# Tuning a minibinder against Gp65, side chain by side chain

The target was Gp65, from Caballeronia.

Target sequence, possibly a single domain of the protein: MGAYVYIHKPGLPGAVSQTAVRRADGKQHWISFPDCPFAGIEEEYEIYFPYPRNLEMRAQLVAWLDYWNLSYGVER

Starting minibinder: QNAILMTLYSILFAINRKDVDDVDDLRRIFKNNFPGLTEDQLDRIVEMVTDYKKSGSDSDAEFDDLVNRTAPIVAAAEARAGGRGHRRRQ

The predicted pose of the binder on its target:
């Protein structure tokens, strides 16, 4: 598994959480946000996103996180 | 092109995180997200994903490589979608 980004669901601004579109397929619970480049994987307390080595795609994800001033972690 | 890659990153990341290893589940996930994939294209993708999972790799580079190797197959399927099940009309 490659590197990933996670955000915490408690404390997400209402302006962000109200835009979410959810889709389930078996055990995969996808959550999508406007202008976020990837669908996230929704779990009970966190949402997980891929963190590709492609710098342009990384920049798009980070731009979305920074626009909303979200706290996020990166795991490798 | 970029949209295909972003969708592939999302799908393959989810497959790894949820440890999806059933061939029928893998085929369903790819077909649902890329309806233009043929049975042969699905077979190729499932083989690539299965080989990657068997490798046990945690490498970012190998994950990116998987995405980059599956992308042309998906791109070919998307190009054909208007010719098979979604006919081009005026």
């Amino acid at each position: 598994m490659g590197a990933y980004v996670y955000i915490h669901k408690p404390g997400l601004p209402g302006a962000v959480s109200q835009t979410a579109v959810r889709r389930a397929d078996g055990k995969q619970h996808w959550i999508s946000f406007p202008d976020c480049p990837f669908a996230g994987i929704e779990e009970e307390y966190e949402i997980y996103f891929p963190y590709p080595r492609n710098l342009e795609m990384r920049a798009q994800l980070v731009a979305w996180l920074d626009y909303w001033n979200l706290s996020y972690g990166v795991e490798r | 092109q970029n949209a295909i890659l972003m969708t592939l990153y999302s799908i393959l990341f989810a497959i790894n995180r949820k440890d999806v290893d059933d061939v029928d589940d893998l085929r369903r996930i790819f077909k649902n997200n890329f309806p233009g994939l043929t049975e042969d294209q699905l077979d190729r993708i499932v083989e690539m994903v299965t080989d990657y999972k068997k490798s046990g790799s945690d490498s970012d580079a190998e994950f990116d490589d998987l995405v980059n190797r599956t992308a042309p197959i998906v791109a070919a399927a998307e190009a054909r979608a208007g010719g098979r099940g979604h006919r081009r009309r005026q």

All structures and binding outcomes described here were computed, and none was measured in an experiment.

## Candidate 1

Met6Leu + Asp60His reduced predicted binding relative to the starting design. In the binder's first helix, Leu6 touched the same target residues as the methionine had: Pro37, Phe38 and Met57. In the fourth helix, His60 stayed against target Gly2, Ala3 and Arg53 but lacked the aspartate's hydrogen bond to the Ala3 backbone. That loss may have mattered, although neither mutation was tested alone.

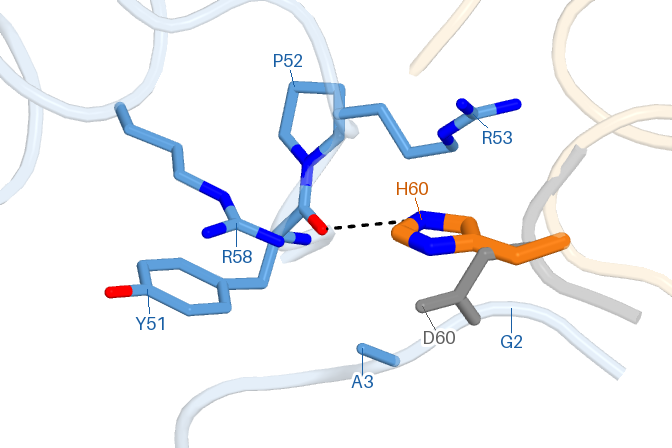
Asp60His near target Gly2, Ala3 and Arg53, with the old side chain in gray, the new one in orange and target residues in blue. Throughout, dashed lines are the polar contacts of just the one model drawn; the description keeps to bonds found in a majority of the models.

## Candidate 2

Ala14Lys + Asn33Arg came out ahead in the prediction and became the running best. Lys14, in the first helix, kept alanine's contacts with target Trp30 and Ile41, reached Gln28 and hydrogen-bonded to the backbone of His29. Lysine can suit such a site because its carbon chain lies along nonpolar surfaces while its amine reaches a carbonyl.

In the second helix, Arg33 traded a hydrogen bond with target Arg23 for contact with Trp30. Salt bridges from binder Arg17 to target Glu43 and from binder Arg28 to target Asp25 disappeared, so the gains apparently outweighed some losses.

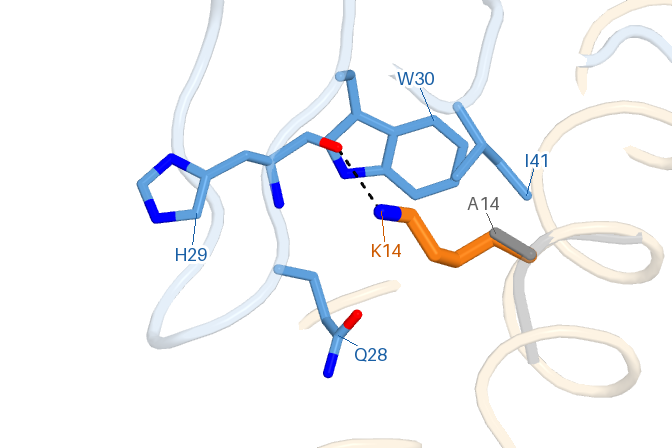
Ala14Lys beside target Gln28, His29, Trp30 and Ile41.

## Candidate 3

With Gln1Asn + Met6Ala + Ala81Ser, predicted binding improved, and all three mutations were carried forward. Binder positions 1 and 81 had no stable contact with the target before or after. The small Ala6 kept target Phe38 but let go of Pro37 and Met57, and binder Leu5 also drew back from Met57.

Meanwhile, binder Asp64 gained hydrogen bonds to the backbone of target Arg53 and Asn54. Trimming residue 6 may have let the binder settle differently, though its effect was not isolated.

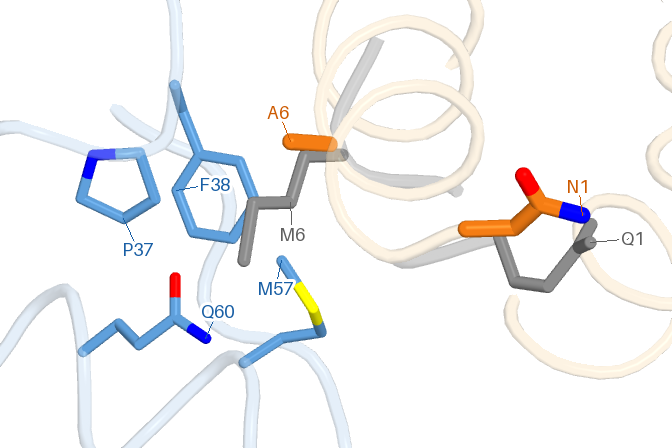
Met6Ala and Gln1Asn, with target Pro37, Phe38, Met57 and Gln60.

## Candidate 4

Phe13Val + Ile29Tyr was predicted to bind far worse than the running best. The first helix's Phe13 had filled a hydrophobic patch formed by target Tyr4, Ile41, Tyr48, Phe49 and Pro50. The shorter valine no longer reached Tyr48 or Phe49. Tyr29, in the second helix, made firmer contact with target Gln28, but that probably could not offset an underfilled patch.

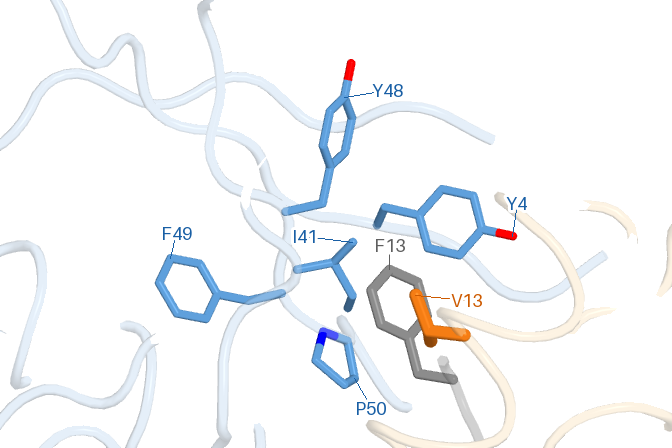
Phe13Val among target Tyr4, Ile41, Tyr48, Phe49 and Pro50.

## Candidate 5

Asn2Leu + Asn16Asp, both in the first helix, came out behind in the prediction. Leu2 lay against target Glu56 and Met57, but its nonpolar side chain could not keep asparagine's hydrogen bond to Glu56. Asp16 settled against target Met1 and hydrogen-bonded to the Gly2 backbone. Binder Asp60 exchanged its bond to target Ala3 for a salt bridge with Arg53. With gains and losses so mixed, the contacts offered no clear explanation.

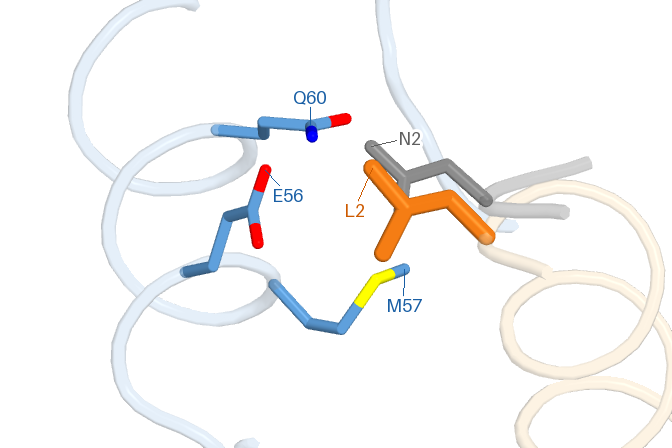
Asn2Leu next to target Glu56, Met57 and Gln60.

## Candidate 6

Predicted binding was greatly reduced by Leu5Lys + Asn16Asp + Arg44Glu. Lys5, like the leucine before it, only grazed target Asn54 and Met57, and neither Asp16 nor the third helix's Glu44 held a contact. Yet the binder shifted: its Lys14 lost target Gln28 and the bond to His29, and its Asn32 lost a hydrogen bond to target Asp25. The harm looked indirect and could not be traced to any one change of charge.

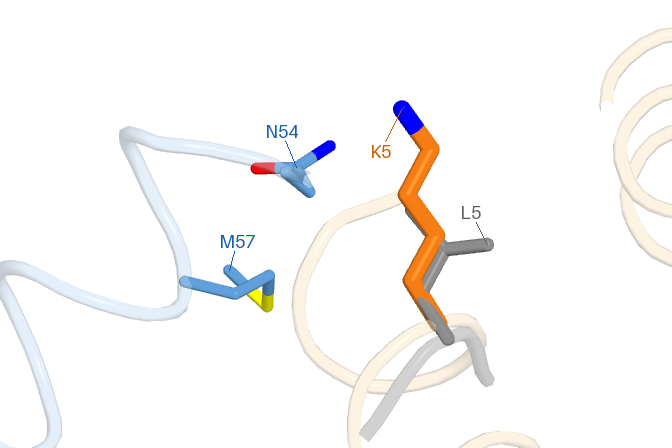
Leu5Lys near target Asn54 and Met57.

## Candidate 7

Ile11Tyr + Lys14Met + Arg33Ile fell far behind in the prediction. Tyr11, in the first helix, rested on target Trp30 as isoleucine had. Met14 preserved lysine's contacts with target Gln28, Trp30 and Ile41 but had no amine to offer the His29 backbone. Ile33 removed a positive charge from beside target Arg23 and made no lasting contact itself. Relieving that repulsion should have helped, which cast suspicion on the missing hydrogen bond or the bulkier residue 11.

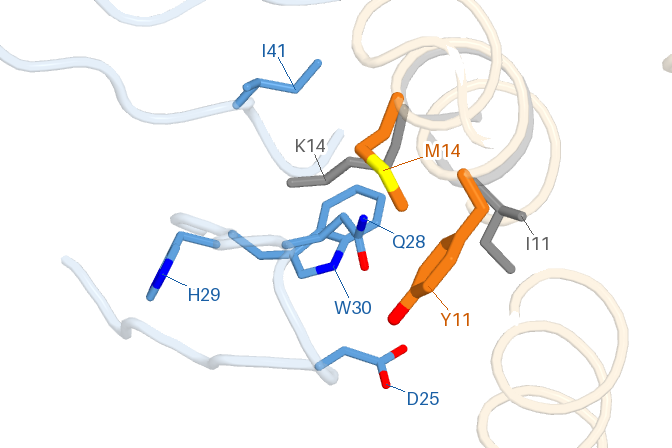
Lys14Met and Ile11Tyr, with target Gln28, His29, Trp30 and Ile41.

## Candidate 8

Phe13Arg + Asp64Glu sharply reduced predicted binding. The binder could not be placed reliably on the target, so its new contacts were unknown. Arginine would have brought a charge into Phe13's hydrophobic patch, a likely penalty. The longer Glu64 might also have disturbed aspartate's hydrogen bonds to the backbone of target Arg53 and Asn54.

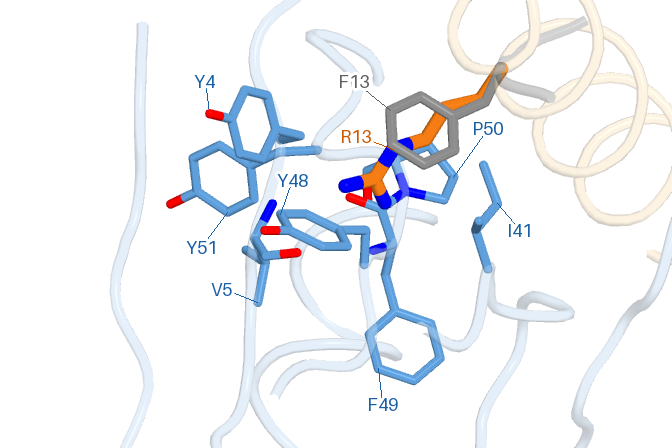
Phe13Arg superimposed on the earlier design's pose, among target residues including Tyr4, Ile41, Tyr48 and Phe49.

## Candidate 9

Asp21Asn + His86Ala left predicted binding essentially unchanged, and the running best stayed in place. Both positions lay in binder loops, where neither the old nor the new side chains engaged the target consistently.

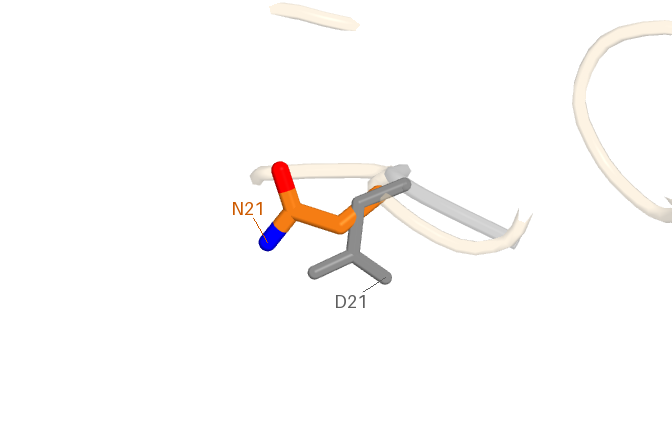
Asp21Asn, with no target residue near enough to show.

## Candidate 10

The candidate carrying Phe13Leu + Lys18Arg was predicted to bind much worse. Leu13 retained most of the hydrophobic patch but lost target Tyr48. Further along the first helix, Arg18 kept lysine's salt bridge with target Glu43 and added a hydrogen bond to the Glu42 backbone. As in the Val13 candidate, binder Arg17 lost target Ile41 and binder Asp64 lost its bond to target Asn54. The parallel suggested that position 13 needed the ring's size and shape as well as its hydrophobicity.

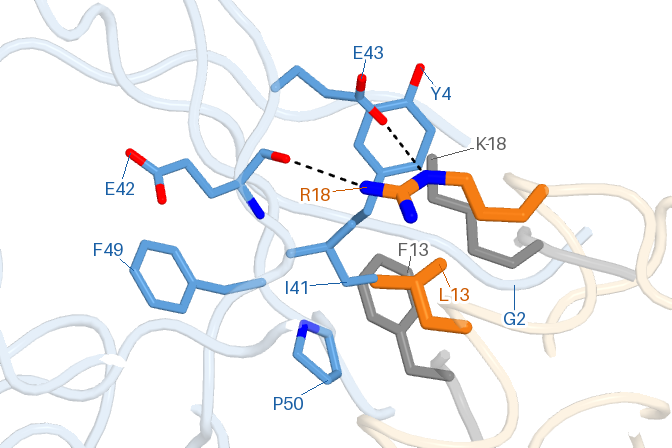
Phe13Leu and Lys18Arg, with target residues including Tyr4, Ile41, Glu42, Glu43 and Phe49.

## Candidate 11

Asn2Leu + Lys14Ala came out far behind in the prediction. Leu2 again gave up the hydrogen bond to target Glu56, and this time lost Met57 too. Ala14 still touched target Trp30 and Ile41 but could not reach Gln28 or the His29 backbone. Together with candidates 2 and 7, this pointed to a useful role for lysine, although it never changed alone.

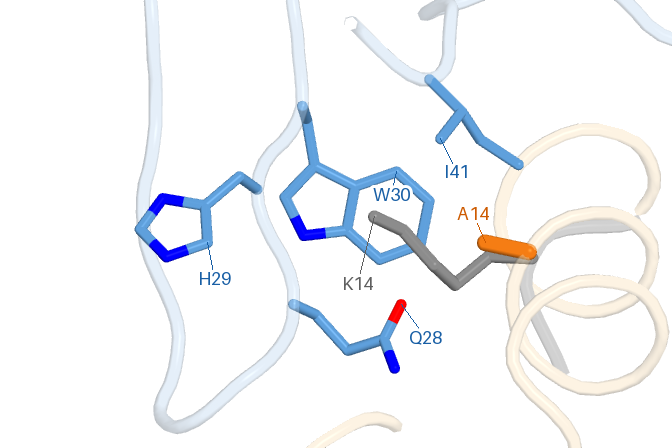
Lys14Ala beside target Gln28, His29, Trp30 and Ile41.

## Candidate 12

Asn16Asp + Arg33Asp improved predicted binding and gave a new running best. Binder Arg33 had held a positive charge near target Arg23, and aspartate turned that repulsion into a salt bridge. Asp16 met target Met1 and hydrogen-bonded to the Gly2 backbone. Elsewhere, binder Arg28 gained a bond to the backbone of target Asp25, and binder Asp60 swapped its bond to target Ala3 for a salt bridge with Arg53.

Asp16 had made the same contacts in candidate 5, which fell behind. The charge reversal was therefore a plausible source of the gain, though Asn2Leu could have masked a benefit from Asp16 there.

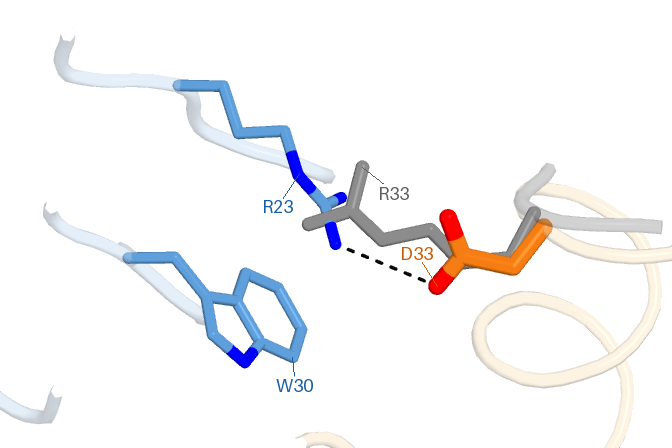
Arg33Asp with target Arg23 and Trp30.

## Candidate 13

Predicted binding dropped with Ser10Pro + Ser57Ala + Gly85Ile. Pro10 touched target Phe38 and Ala39 but lost serine's hydrogen bond to the Ala39 backbone. Proline may also have strained the first helix, where Asn2 lost its bond to target Glu56 and Ala6 left target Phe38. In the binder's loops, Ala57 no longer formed the backbone hydrogen bond with target Met1, while position 85 remained uninvolved.

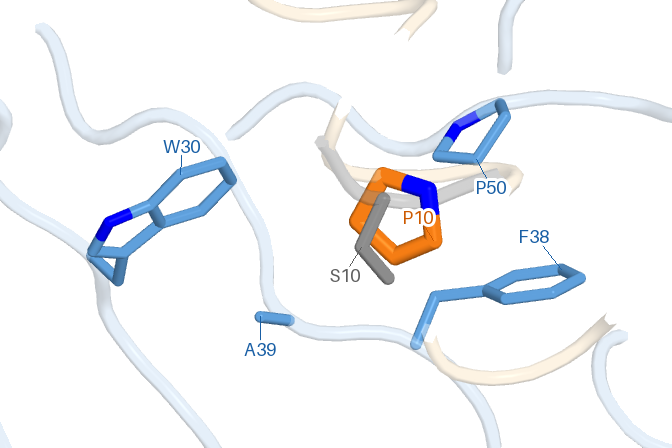
Ser10Pro near target Trp30, Phe38, Ala39 and Pro50.

## Candidate 14

Tyr9Leu + Phe13Met was predicted to bind far worse. In the first helix, Leu9 kept target Phe38, Pro50 and Pro52 and exchanged Asn54 for Met57. Met13 lost target Tyr4, and binder Asn2 lost its hold on target Glu56 and Met57. Many contacts survived, so the flat, rigid rings probably fitted these surfaces more closely than their flexible replacements.

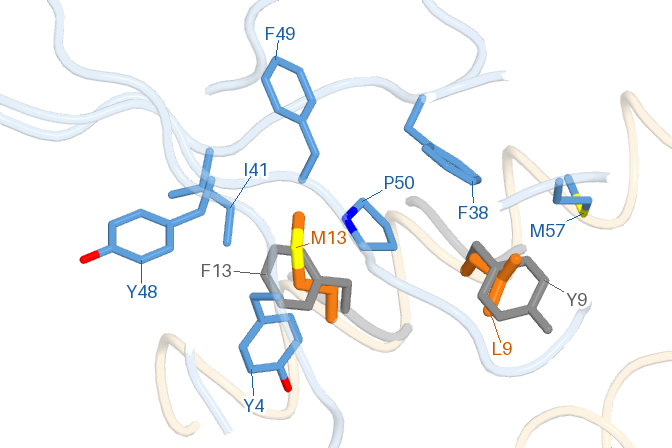
Phe13Met and Tyr9Leu, with target residues including Tyr4, Phe38, Tyr48 and Pro50.

## Candidate 15

A large reduction in predicted binding followed Tyr9Pro + Arg17Lys. Pro9 kept only target Phe38, abandoning Pro50, Pro52 and Asn54, and put a poor helix former in the first helix. Lys17 matched arginine's contacts with target Met1, Ile41 and Tyr48 but lacked its hydrogen bond to Tyr48. Any of these changes could have contributed.

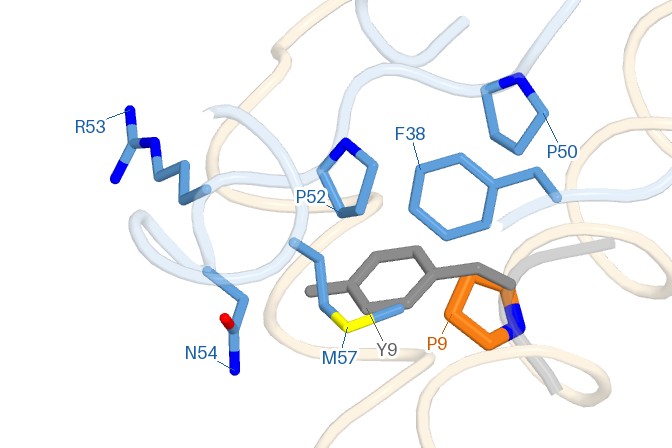
Tyr9Pro near target residues including Phe38, Pro50, Pro52 and Asn54.

## Candidate 16

Leu5Phe + Asp58Leu came out about level in the prediction and was not kept. Phe5 leaned on target Met57 just as leucine had. In a binder loop, Leu58 formed hydrogen bonds with target Met1 and Gly2, backbone to backbone, while binder Asp16 lost its own bond to Gly2. These and other exchanges apparently cancelled out.

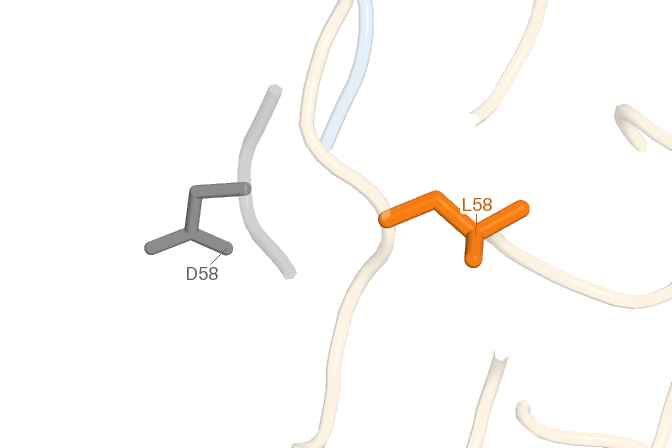
Asp58Leu, with the old binder superimposed on the new pose and no target residue near enough to show.

## Candidate 17

Ala6Arg + Ser10Tyr + Ser57Val strongly reduced predicted binding. The binder adopted a different pose, with Arg6 hydrogen-bonded to the backbone of target Pro37. Tyr10 left target Ala39 for Phe38, Pro50, Pro52 and Met57, much of it binder Tyr9's former territory, and bonded to the backbone of target Arg53. Val57 lost target Met1. Larger side chains at positions 6 and 10 may not have fitted the earlier arrangement.

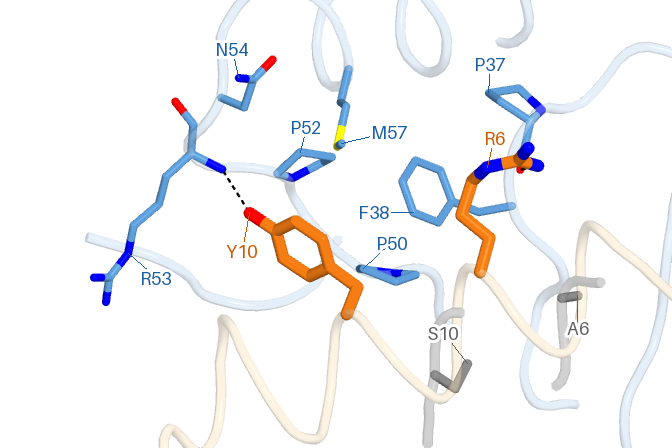
Ser10Tyr and Ala6Arg near target Pro37, Phe38, Pro50 and Arg53, with the old binder superimposed on the new pose.

## The final design

Candidate 12 was the best overall and was predicted to bind far better than the start. Its net changes were Gln1Asn + Met6Ala + Ala14Lys + Asn16Asp + Asn33Asp + Ala81Ser.

Final sequence: NNAILATLYSILFKIDRKDVDDVDDLRRIFKNDFPGLTEDQLDRIVEMVTDYKKSGSDSDAEFDDLVNRTAPIVAAAEARSGGRGHRRRQ

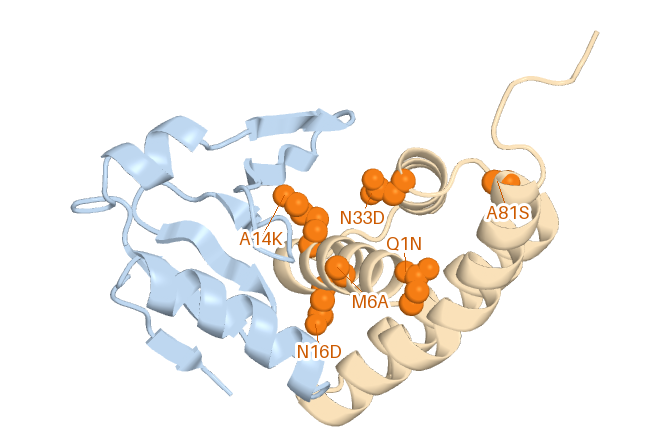
The final complex, with the target in pale blue, the binder in pale orange and side chains that differ from the start as orange spheres.

## What Gp65 wants from a binder

Because mutations always came in groups, the preferences at single positions are inferences. The predictions favored an interface built on the binder's first helix, with Phe13 in the patch around target Tyr4, Ile41 and Tyr48, and binder Tyr9 across target Phe38, Pro50 and Pro52. Every candidate that replaced either ring fell far behind. Nearby, they favored small binder residues: Ala6 against target Phe38, and Ser10 bonded to the backbone of target Ala39.

Around that core, the predictions favored polar side chains with specific partners. Binder Lys14 reached the backbone of target His29, while binder Asn2, Arg17 and Lys18 met target Glu56, Tyr48 and Glu43, respectively. Aspartates at binder positions 33 and 60 paired with target Arg23 and Arg53, and those at 16 and 64 bonded to the target's backbone.

The changes to avoid, on these predictions, were losing the aromatic anchors, putting proline in the first helix, crowding positions 6 and 10, and trading the hydrogen-bonding side chains at 2 and 14 for nonpolar ones.